# Antibody replacements against an Azospirillum cupredoxin-like protein

An aspartate, flanked in its loop by another aspartate and a phenylalanine, marks this site on the EfeO-type cupredoxin-like domain-containing protein from Azospirillum. The binder was an antibody Fv. All complex structures and binding outcomes were computed, not measured.

Target sequence: MSAAASPTLAGDDPSFIIEFNDGTMSPQRLEVPADTRFELRLVNKGRTPAEFESLPLRKEKVLAPESESFMVIKGLDPGEYPFFDDFHPEAPPAVLVAK

Starting Fv: VH: EVQLVQSGPEVKKPGASIKVSCRASGYTFTDYAMTWVRQAPGQGLEWMGWIIPLIDYTNSAQKFQGRVTMTTDTSTSTAYMEVRSLRSDDTAVYYCARVKLGFHGLDGLDYWGQGTLVTVSS VL: DIVMTQSPLSLPVTLGQPASISCRSSRGLYAPLRGNGLNWFQQRPGQSPRRLIHNASIRDSGVPDRFSGSGSRTDFTLKISRVEAEDVGVYYCMQAFGEPLTFGQGTKVEIK

Folding the sequences together gives this model.
């Protein structure tokens, strides 16, 4: 497993972190650059599974308890991209803000 | 075509174990969780637990804690559910049923196996 | 655990007449962006359960349009607009909102 602060990918992609913990997601609003490729690191600190799921991004990633992973997001138009944890439907959705 | 084909019926004595298999076909096995549900004669449906092969995660209802083990073999797309220390009140039909992961929301159990009758008698 | 309560438990109906089955949950089943975690199943005599409705109101493929689901949060209804002989069986609601997944007690539909 990679460390909490993963090394920069080859090249200069900015990197952002979303943390899951048994029904919480942090941050609730994550600002990312528009029209820019970036890495999104997903860290599940909880003892239950988690899932990053965003319908407008058409992206999902299932995370085992106490694990981490990442995905690369190709340039987004400016706007808001809600996401949620499908394993914790009681949790309020969070949002990725591209600007 | 999605199919879930379960192992055949069994008769067991109290104290024994039973391992029921559920072979899946027609879909990508690791995109789904596999759920086990049982039904005692003349009774309703009871959720036993589930396994998510993609992340090797299992959880079972508190009632079955310590007695139930769920596993998968992804090379054969087969799920297994074992109940140990069988009692007469474990007599039931045992079903497997799949649950979509991802964009399908809070839905599940769209396809069911044919059921496996397990009879526990002295 | 989320308790699912069905009403009635026994429902004799006349062929061609409507039938209605109620399901109430002990807590709300609505999740923002995803809908209601409520499914309906039919179990014909001697058969495995078959899902009819998911997300409270979305009919599964191949399910006749005489079946419809409605409701939200804690109160849900399955309706059969005109009962046919093949509709005999036990109907279950199930919540998929949280573990453990839980079913209603079942409603036995019979032709009288």
């Amino acid at each position: 497993m990679s460390a909490a602060a993963s090394p920069t990918l080859a090249g200069d992609d900015p990197s952002f972190i979303i943390e899951f913990n048994d029904g919480t997601m942090s941050p609730q609003r994550l600002e990312v650059p528009a029209d820019t490729r970036f890495e999104l690191r997903l860290v599940n600190k909880g003892r239950t599974p988690a899932e990053f799921e965003s319908l407008p991004l058409r992206k999902e990633k299932v995370l085992a308890p106490e694990s981490e992973s990442f995905m690369v997001i190709k340039g987004l138009d400016p706007g808001e991209y809600p996401f949620f944890d499908d394993f914790h439907p009681e949790a309020p959705p969070a949002v990725l803000v591209a600007k | 075509e999605v199919q879930l084909v379960q192992s055949g019926p069994e008769v067991k004595k109290p104290g024994a174990s039973i391992k029921v298999s559920c072979r899946a076909s027609g879909y990508t096995f690791t995109d789904y969780a596999m759920t086990w549900v049982r039904q005692a004669p003349g009774q309703g449906l009871e959720w036993m637990g589930w396994i998510i092969p993609l992340i090797d995660y299992t959880n079972s209802a508190q009632k079955f804690q310590g007695r139930v083990t769920m596993t998968t073999d992804t090379s054969t797309s087969t799920a297994y559910m074992e109940v140990r220390s069988l009692r007469s009140d474990d007599t039931a039909v045992y079903y497997c049923a799949r649950v979509k992961l991802g964009f399908h929301g809070l839905d599940g159990l769209d396809y069911w196996g044919q059921g496996t009758l397990v009879t526990v008698s002295s | 655990d989320i308790v699912m309560t069905q009403s009635p438990l026994s429902l004799p109906v006349t062929l061609g007449q409507p039938a209605s089955i109620s399901c109430r949950s002990s807590r709300g089943l609505y999740a923002p962006l995803r809908g209601n975690g409520l499914n309906w199943f039919q179990q014909r005599p001697g058969q495995s359960p078959r899902r009819l409705i998911h997300n409270a109101s979305i009919r599964d493929s191949g399910v006749p349009d005489r079946f419809s689901g409605s409701g939200s949060r804690t109160d849900f209804t399955l309706k059969i607009s005109r009962v046919e002989a093949e509709d005999v069986g036990v109907y279950y609601c199930m919540q998929a909102f949280g573990e453990p997944l839980t079913f209603g007690q079942g409603t036995k539909v019979e032709i009288k």

Binder residues carry VH or VL, numbered sequentially along each chain; unprefixed residues are the target's. Each candidate was built on, and compared with, the best design so far, called the template.

## CDR-H3, CDR-L1 and the D86 loop

The first candidate, VH G105R, replaced a CDR-H3 glycine that only grazed D86. The variant probably bound more strongly, going by the prediction, and became the template. The arginine formed a salt bridge with D86, hydrogen-bonded to its backbone and packed against D86 and F87. Its length and charge likely suited this acidic, aromatic loop.

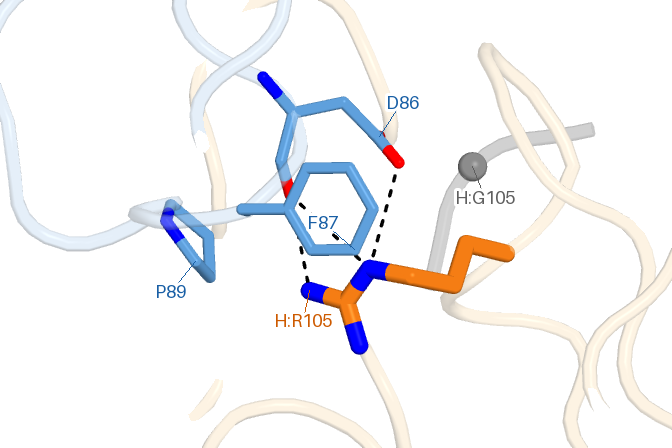
VH G105R near D86, F87 and P89, with the old side chain gray (old binder laid onto the new pose), the new one orange and target residues blue. Only one of the repeated predictions is pictured each time, with dashes for its possible hydrogen bonds; the discussion ignores those that don't recur across predictions.

VH L101T changed a leucine in marginal contact with F87. Neither variant nor template was predicted to be the better binder, so the template stayed. The threonine found no stable partner, while VH F103 lost its E53 hydrogen bond and L55 packing, and VH R105 its salt bridge. Why these losses cost so little was unclear.

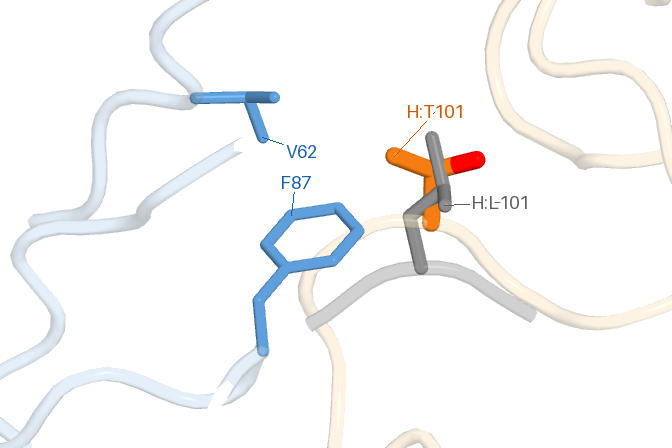
VH L101T with V62 and F87.

VL L33D replaced a CDR-L1 leucine resting on F84 and P93. It weakened predicted binding and was dropped. The aspartate left F84 and only brushed P93, suggesting that a short, charged side chain suited this nonpolar patch poorly.

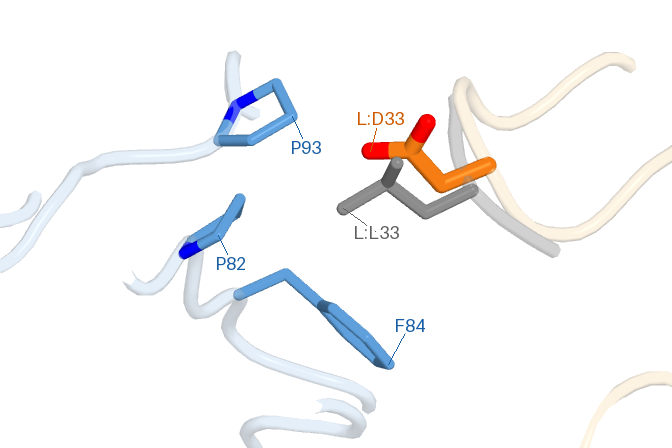
VL L33D with P82, F84 and P93.

VH L106N altered the leucine lying against P89. The prediction flagged a possible affinity loss, and the leucine stayed. The asparagine made no lasting contact, and VH L54 left V62, although VH F103 gained packing and a backbone hydrogen bond at E60. A polar amide was presumably a poorer partner for the proline ring.

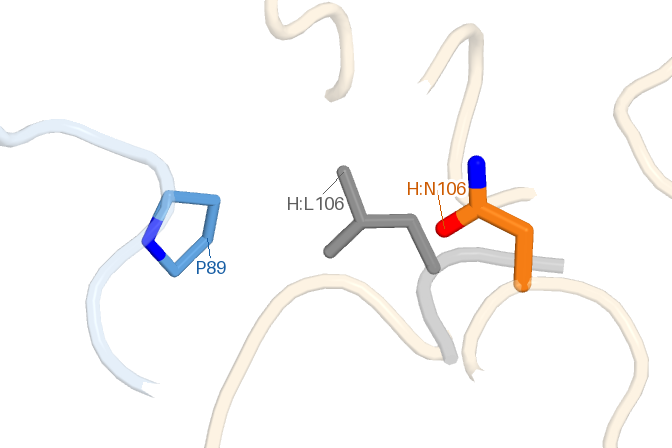
VH L106N with P89.

VH G102L replaced a glycine whose backbone hydrogen-bonded to E51. The modelled variant probably bound about as strongly, and was not adopted. The leucine and VH F103 both packed on E60, and VL R34 bonded to the P89 backbone, but the E51 bond and the VH R105 salt bridge disappeared. Gains and losses may have cancelled.

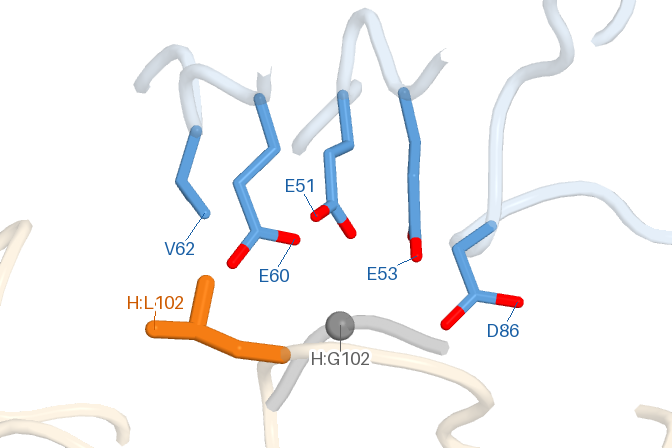
VH G102L with E51, E53, E60 and V62.

VL L33F + VL R34Q changed the leucine on F84 and P93, and an arginine that packed on F84 and formed a salt bridge with D86. Of template and variant, the better predicted binder was the variant, which became the new template. The phenylalanine extended its packing to P82; the glutamine kept F84 and hydrogen-bonded to D86 and its backbone. Broader nonpolar coverage and a neutral hydrogen-bond donor were both plausible benefits, but neither was isolated.

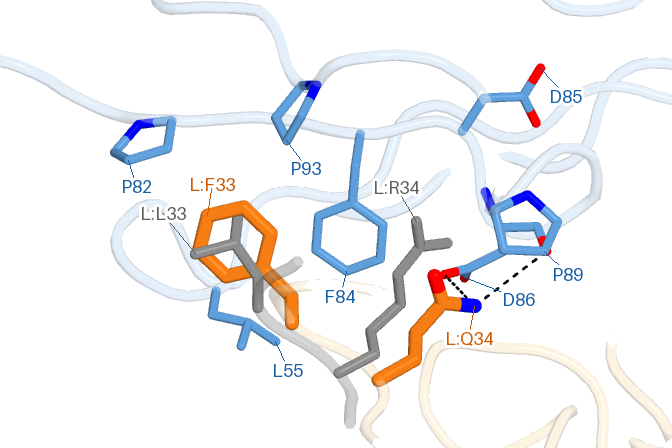
VL L33F + VL R34Q with P82, F84, D86 and P93.

VL Q34E turned that glutamine, on F84 and bonded to D86, into an acid. It sharply weakened predicted binding and was discarded. The glutamate pressed against D86 without the hydrogen bonds, and packing on P82, P89 and P93 thinned elsewhere. Since the two side chains are nearly the same shape, repulsion between like charges was the likely cause.

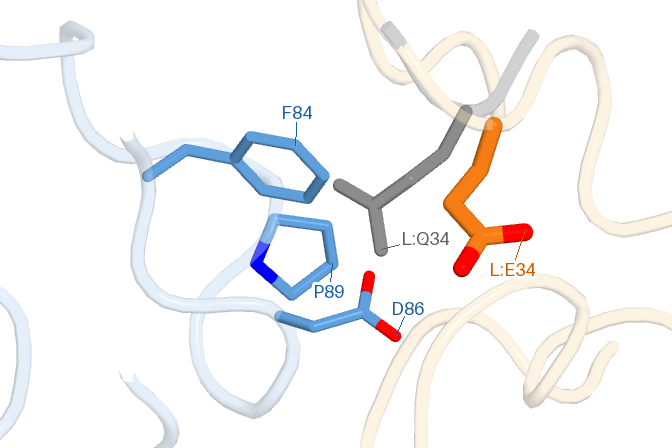
VL Q34E with F84, D86 and P89.

## CDR-H2 and the proline-rich flanks

VH I55L + VL F33W changed the CDR-H2 isoleucine covering P49, V62, L63 and A64, and the phenylalanine on P82, F84 and P93. The flag was a possible large loss of predicted affinity, and neither was kept. The leucine missed L63, and VH L54 left V62, while the tryptophan held the old contacts and added L55. Poorer CDR-H2 fit or the bulkier ring could have been responsible.

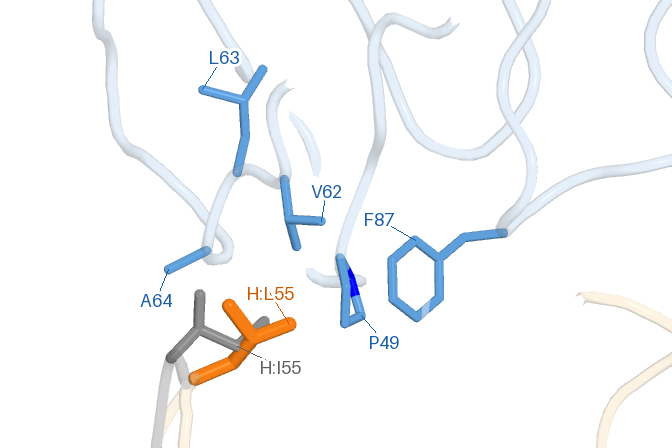
VH I55L with P49, V62, L63 and A64.

VL P32F replaced a proline that lay on P93. The variant probably bound less strongly in the model, so the proline remained. The phenylalanine spread across E90, A91, P92 and P93, yet VL F33 lost P82. Proline restricts the backbone and may have held CDR-L1 in a shape worth more than the added contacts.

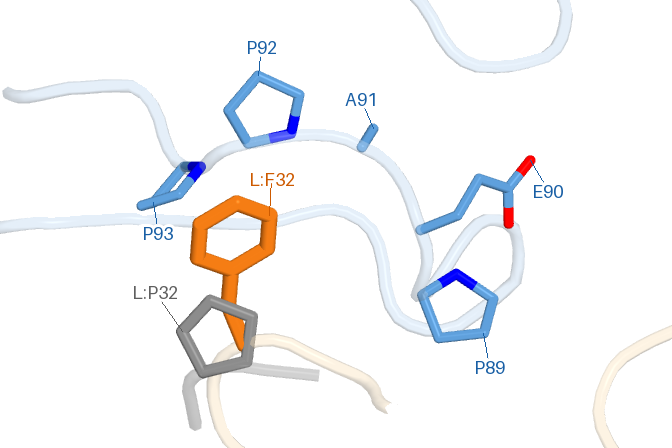
VL P32F with E90, A91, P92 and P93.

VH Y57F + VL A31Y altered the tyrosine against P49 and P65, and the alanine against P89. Of the two designs, the template was by far the better predicted binder and was retained. The variant could not be placed reliably on the target, so contacts offered no explanation. Crowding at P89 was conceivable, but the lost hydroxyl could not be excluded.

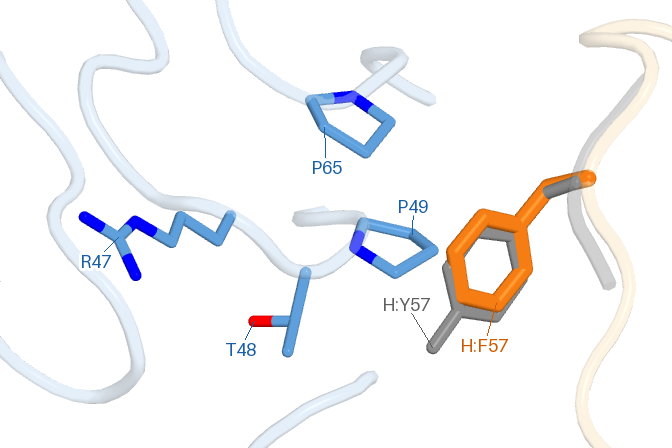
VH Y57F with R47, T48, P49 and P65.

## CDR-H3 and its CDR-L1 neighbours

VH H104T replaced a histidine with no stable target contact. It improved predicted binding and was carried forward. The threonine hydrogen-bonded to D86, which VL Q34 released, and VH R105 gained backbone-mediated bonds to D86 and F87. The small hydroxyl-bearing side chain may have let CDR-H3 settle against this loop.

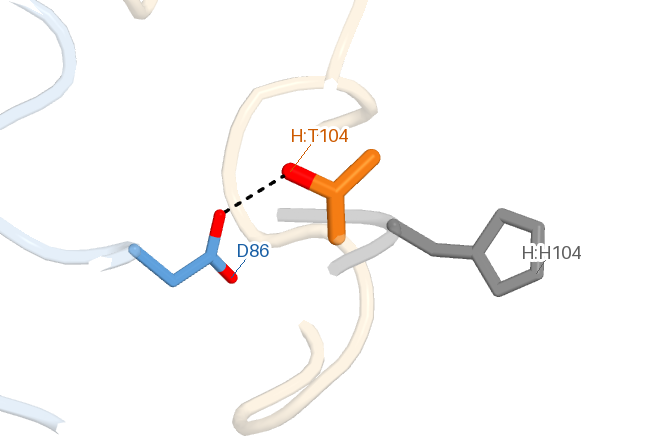
VH H104T with D86.

VH F103R + VL Q34G changed a phenylalanine that packed on E53, L55 and F84, with a backbone bond to E53, and the glutamine resting on F84. The prediction flagged a possible steep affinity loss, and the template stood. The arginine kept L55 and the backbone bond but formed no salt bridge; the glycine had no steady contact. The bonds just gained by VH T104 and VH R105 also vanished. Both replacements uncovered F84, a plausible shared cause.

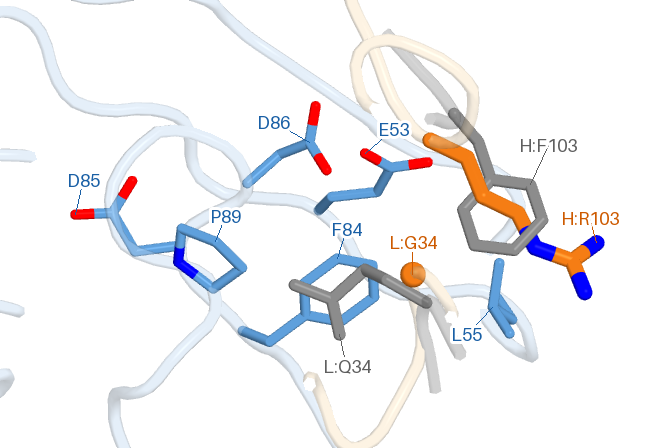
VH F103R + VL Q34G with E53, L55, F84 and D86.

VH R105Y + VL A31V replaced the arginine that bonded to D86 and F87 and packed on F87, and the alanine on P89. The variant probably bound far less strongly, as computed, and was set aside. No dependable pose emerged to explain this. Both candidates that enlarged VL A31 ended this way, hinting at limited room, though each carried another replacement.

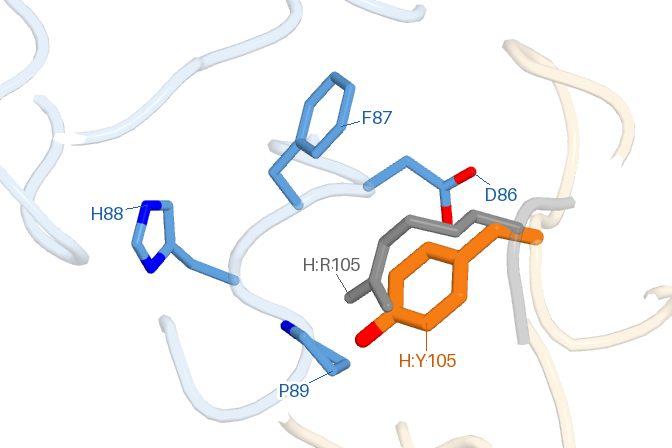
VH R105Y with D86, F87, H88 and P89.

VH L101F + VL F33Y changed the leucine grazing F87 and the phenylalanine on P82, F84 and P93. Between variant and template, the better predicted binder was the template, which stayed. The tyrosine kept those contacts, the new phenylalanine reached V62, and VL Q34 rebonded to D86. However, VH I55 lost L63, and VH F103 lost packing on E53 and L55. Added bulk may have displaced these neighbours, but the replacements could not be separated.

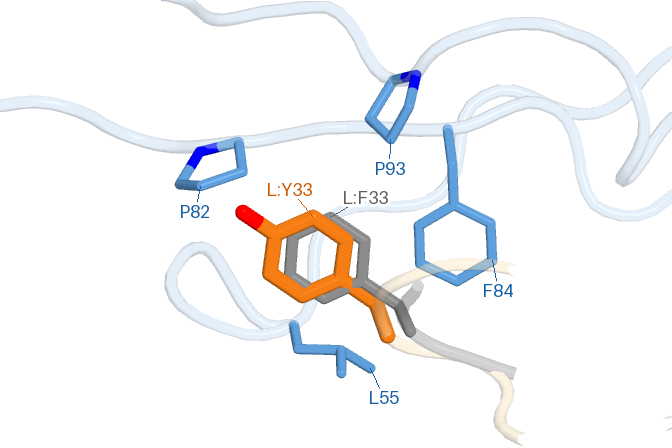
VL F33Y with L55, P82, F84 and P93.

VH K100P + VH D107N changed CDR-H3 residues with no steady hold on the target. The pair improved predicted binding and was adopted. Neither new residue made stable contact, but VH F103 gained a backbone bond to E60 while giving up packing on E53 and F84, and VL Q34 regained its D86 bond. The effect was presumably indirect, perhaps through a stiffer loop or altered charge, and could not be assigned to either replacement.

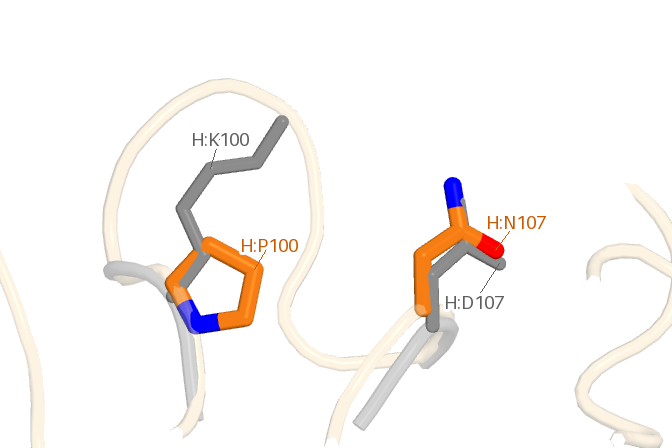
VH K100P + VH D107N, with no target residue close enough to be drawn.

## The whole interface

The best design combined VH K100P + VH H104T + VH G105R + VH D107N + VL L33F + VL R34Q. Its interface was confidently modelled, and its predicted binding far exceeded that of the starting Fv.

Final Fv: VH: EVQLVQSGPEVKKPGASIKVSCRASGYTFTDYAMTWVRQAPGQGLEWMGWIIPLIDYTNSAQKFQGRVTMTTDTSTSTAYMEVRSLRSDDTAVYYCARVPLGFTRLNGLDYWGQGTLVTVSS VL: DIVMTQSPLSLPVTLGQPASISCRSSRGLYAPFQGNGLNWFQQRPGQSPRRLIHNASIRDSGVPDRFSGSGSRTDFTLKISRVEAEDVGVYYCMQAFGEPLTFGQGTKVEIK

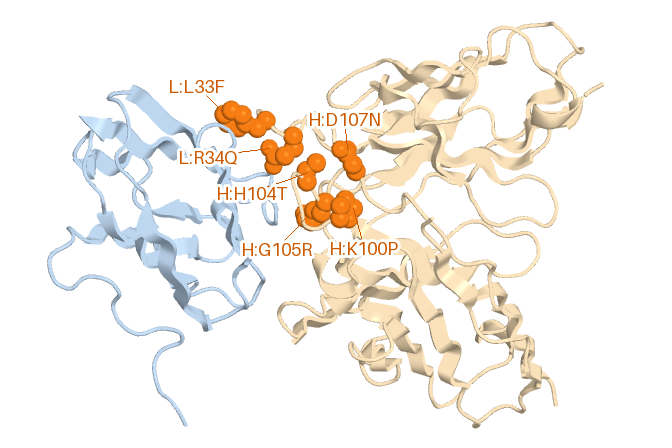
The final complex, with the target pale blue, the binder pale orange and side chains that differ from the start as orange spheres.

Around D86 and F87, the predictions favored hydrogen-bond donors: threonine at VH 104, arginine at VH 105 and glutamine at VL 34. The final interface needed no salt bridge there.

Elsewhere, they favored nonpolar packing: phenylalanine at VL 33 over L55, P82, F84 and P93, leucine at VH 106 on P89, and proline at VL 32 on P93. The best design also retained VH W50 and VH I52 on F87, VH I55 across P49 and V62 to A64, VH Y57 on P49 and P65, VH F103 on L55, and VL F97 on P89 and E90.

The predictions disfavored an acid at VL 34 beside D86, short polar or charged side chains at VL 33 and VH 106, and phenylalanine at VL 32. On weaker evidence, from paired replacements only, they also argued against enlarging VL A31 or going beyond phenylalanine in size at VL 33.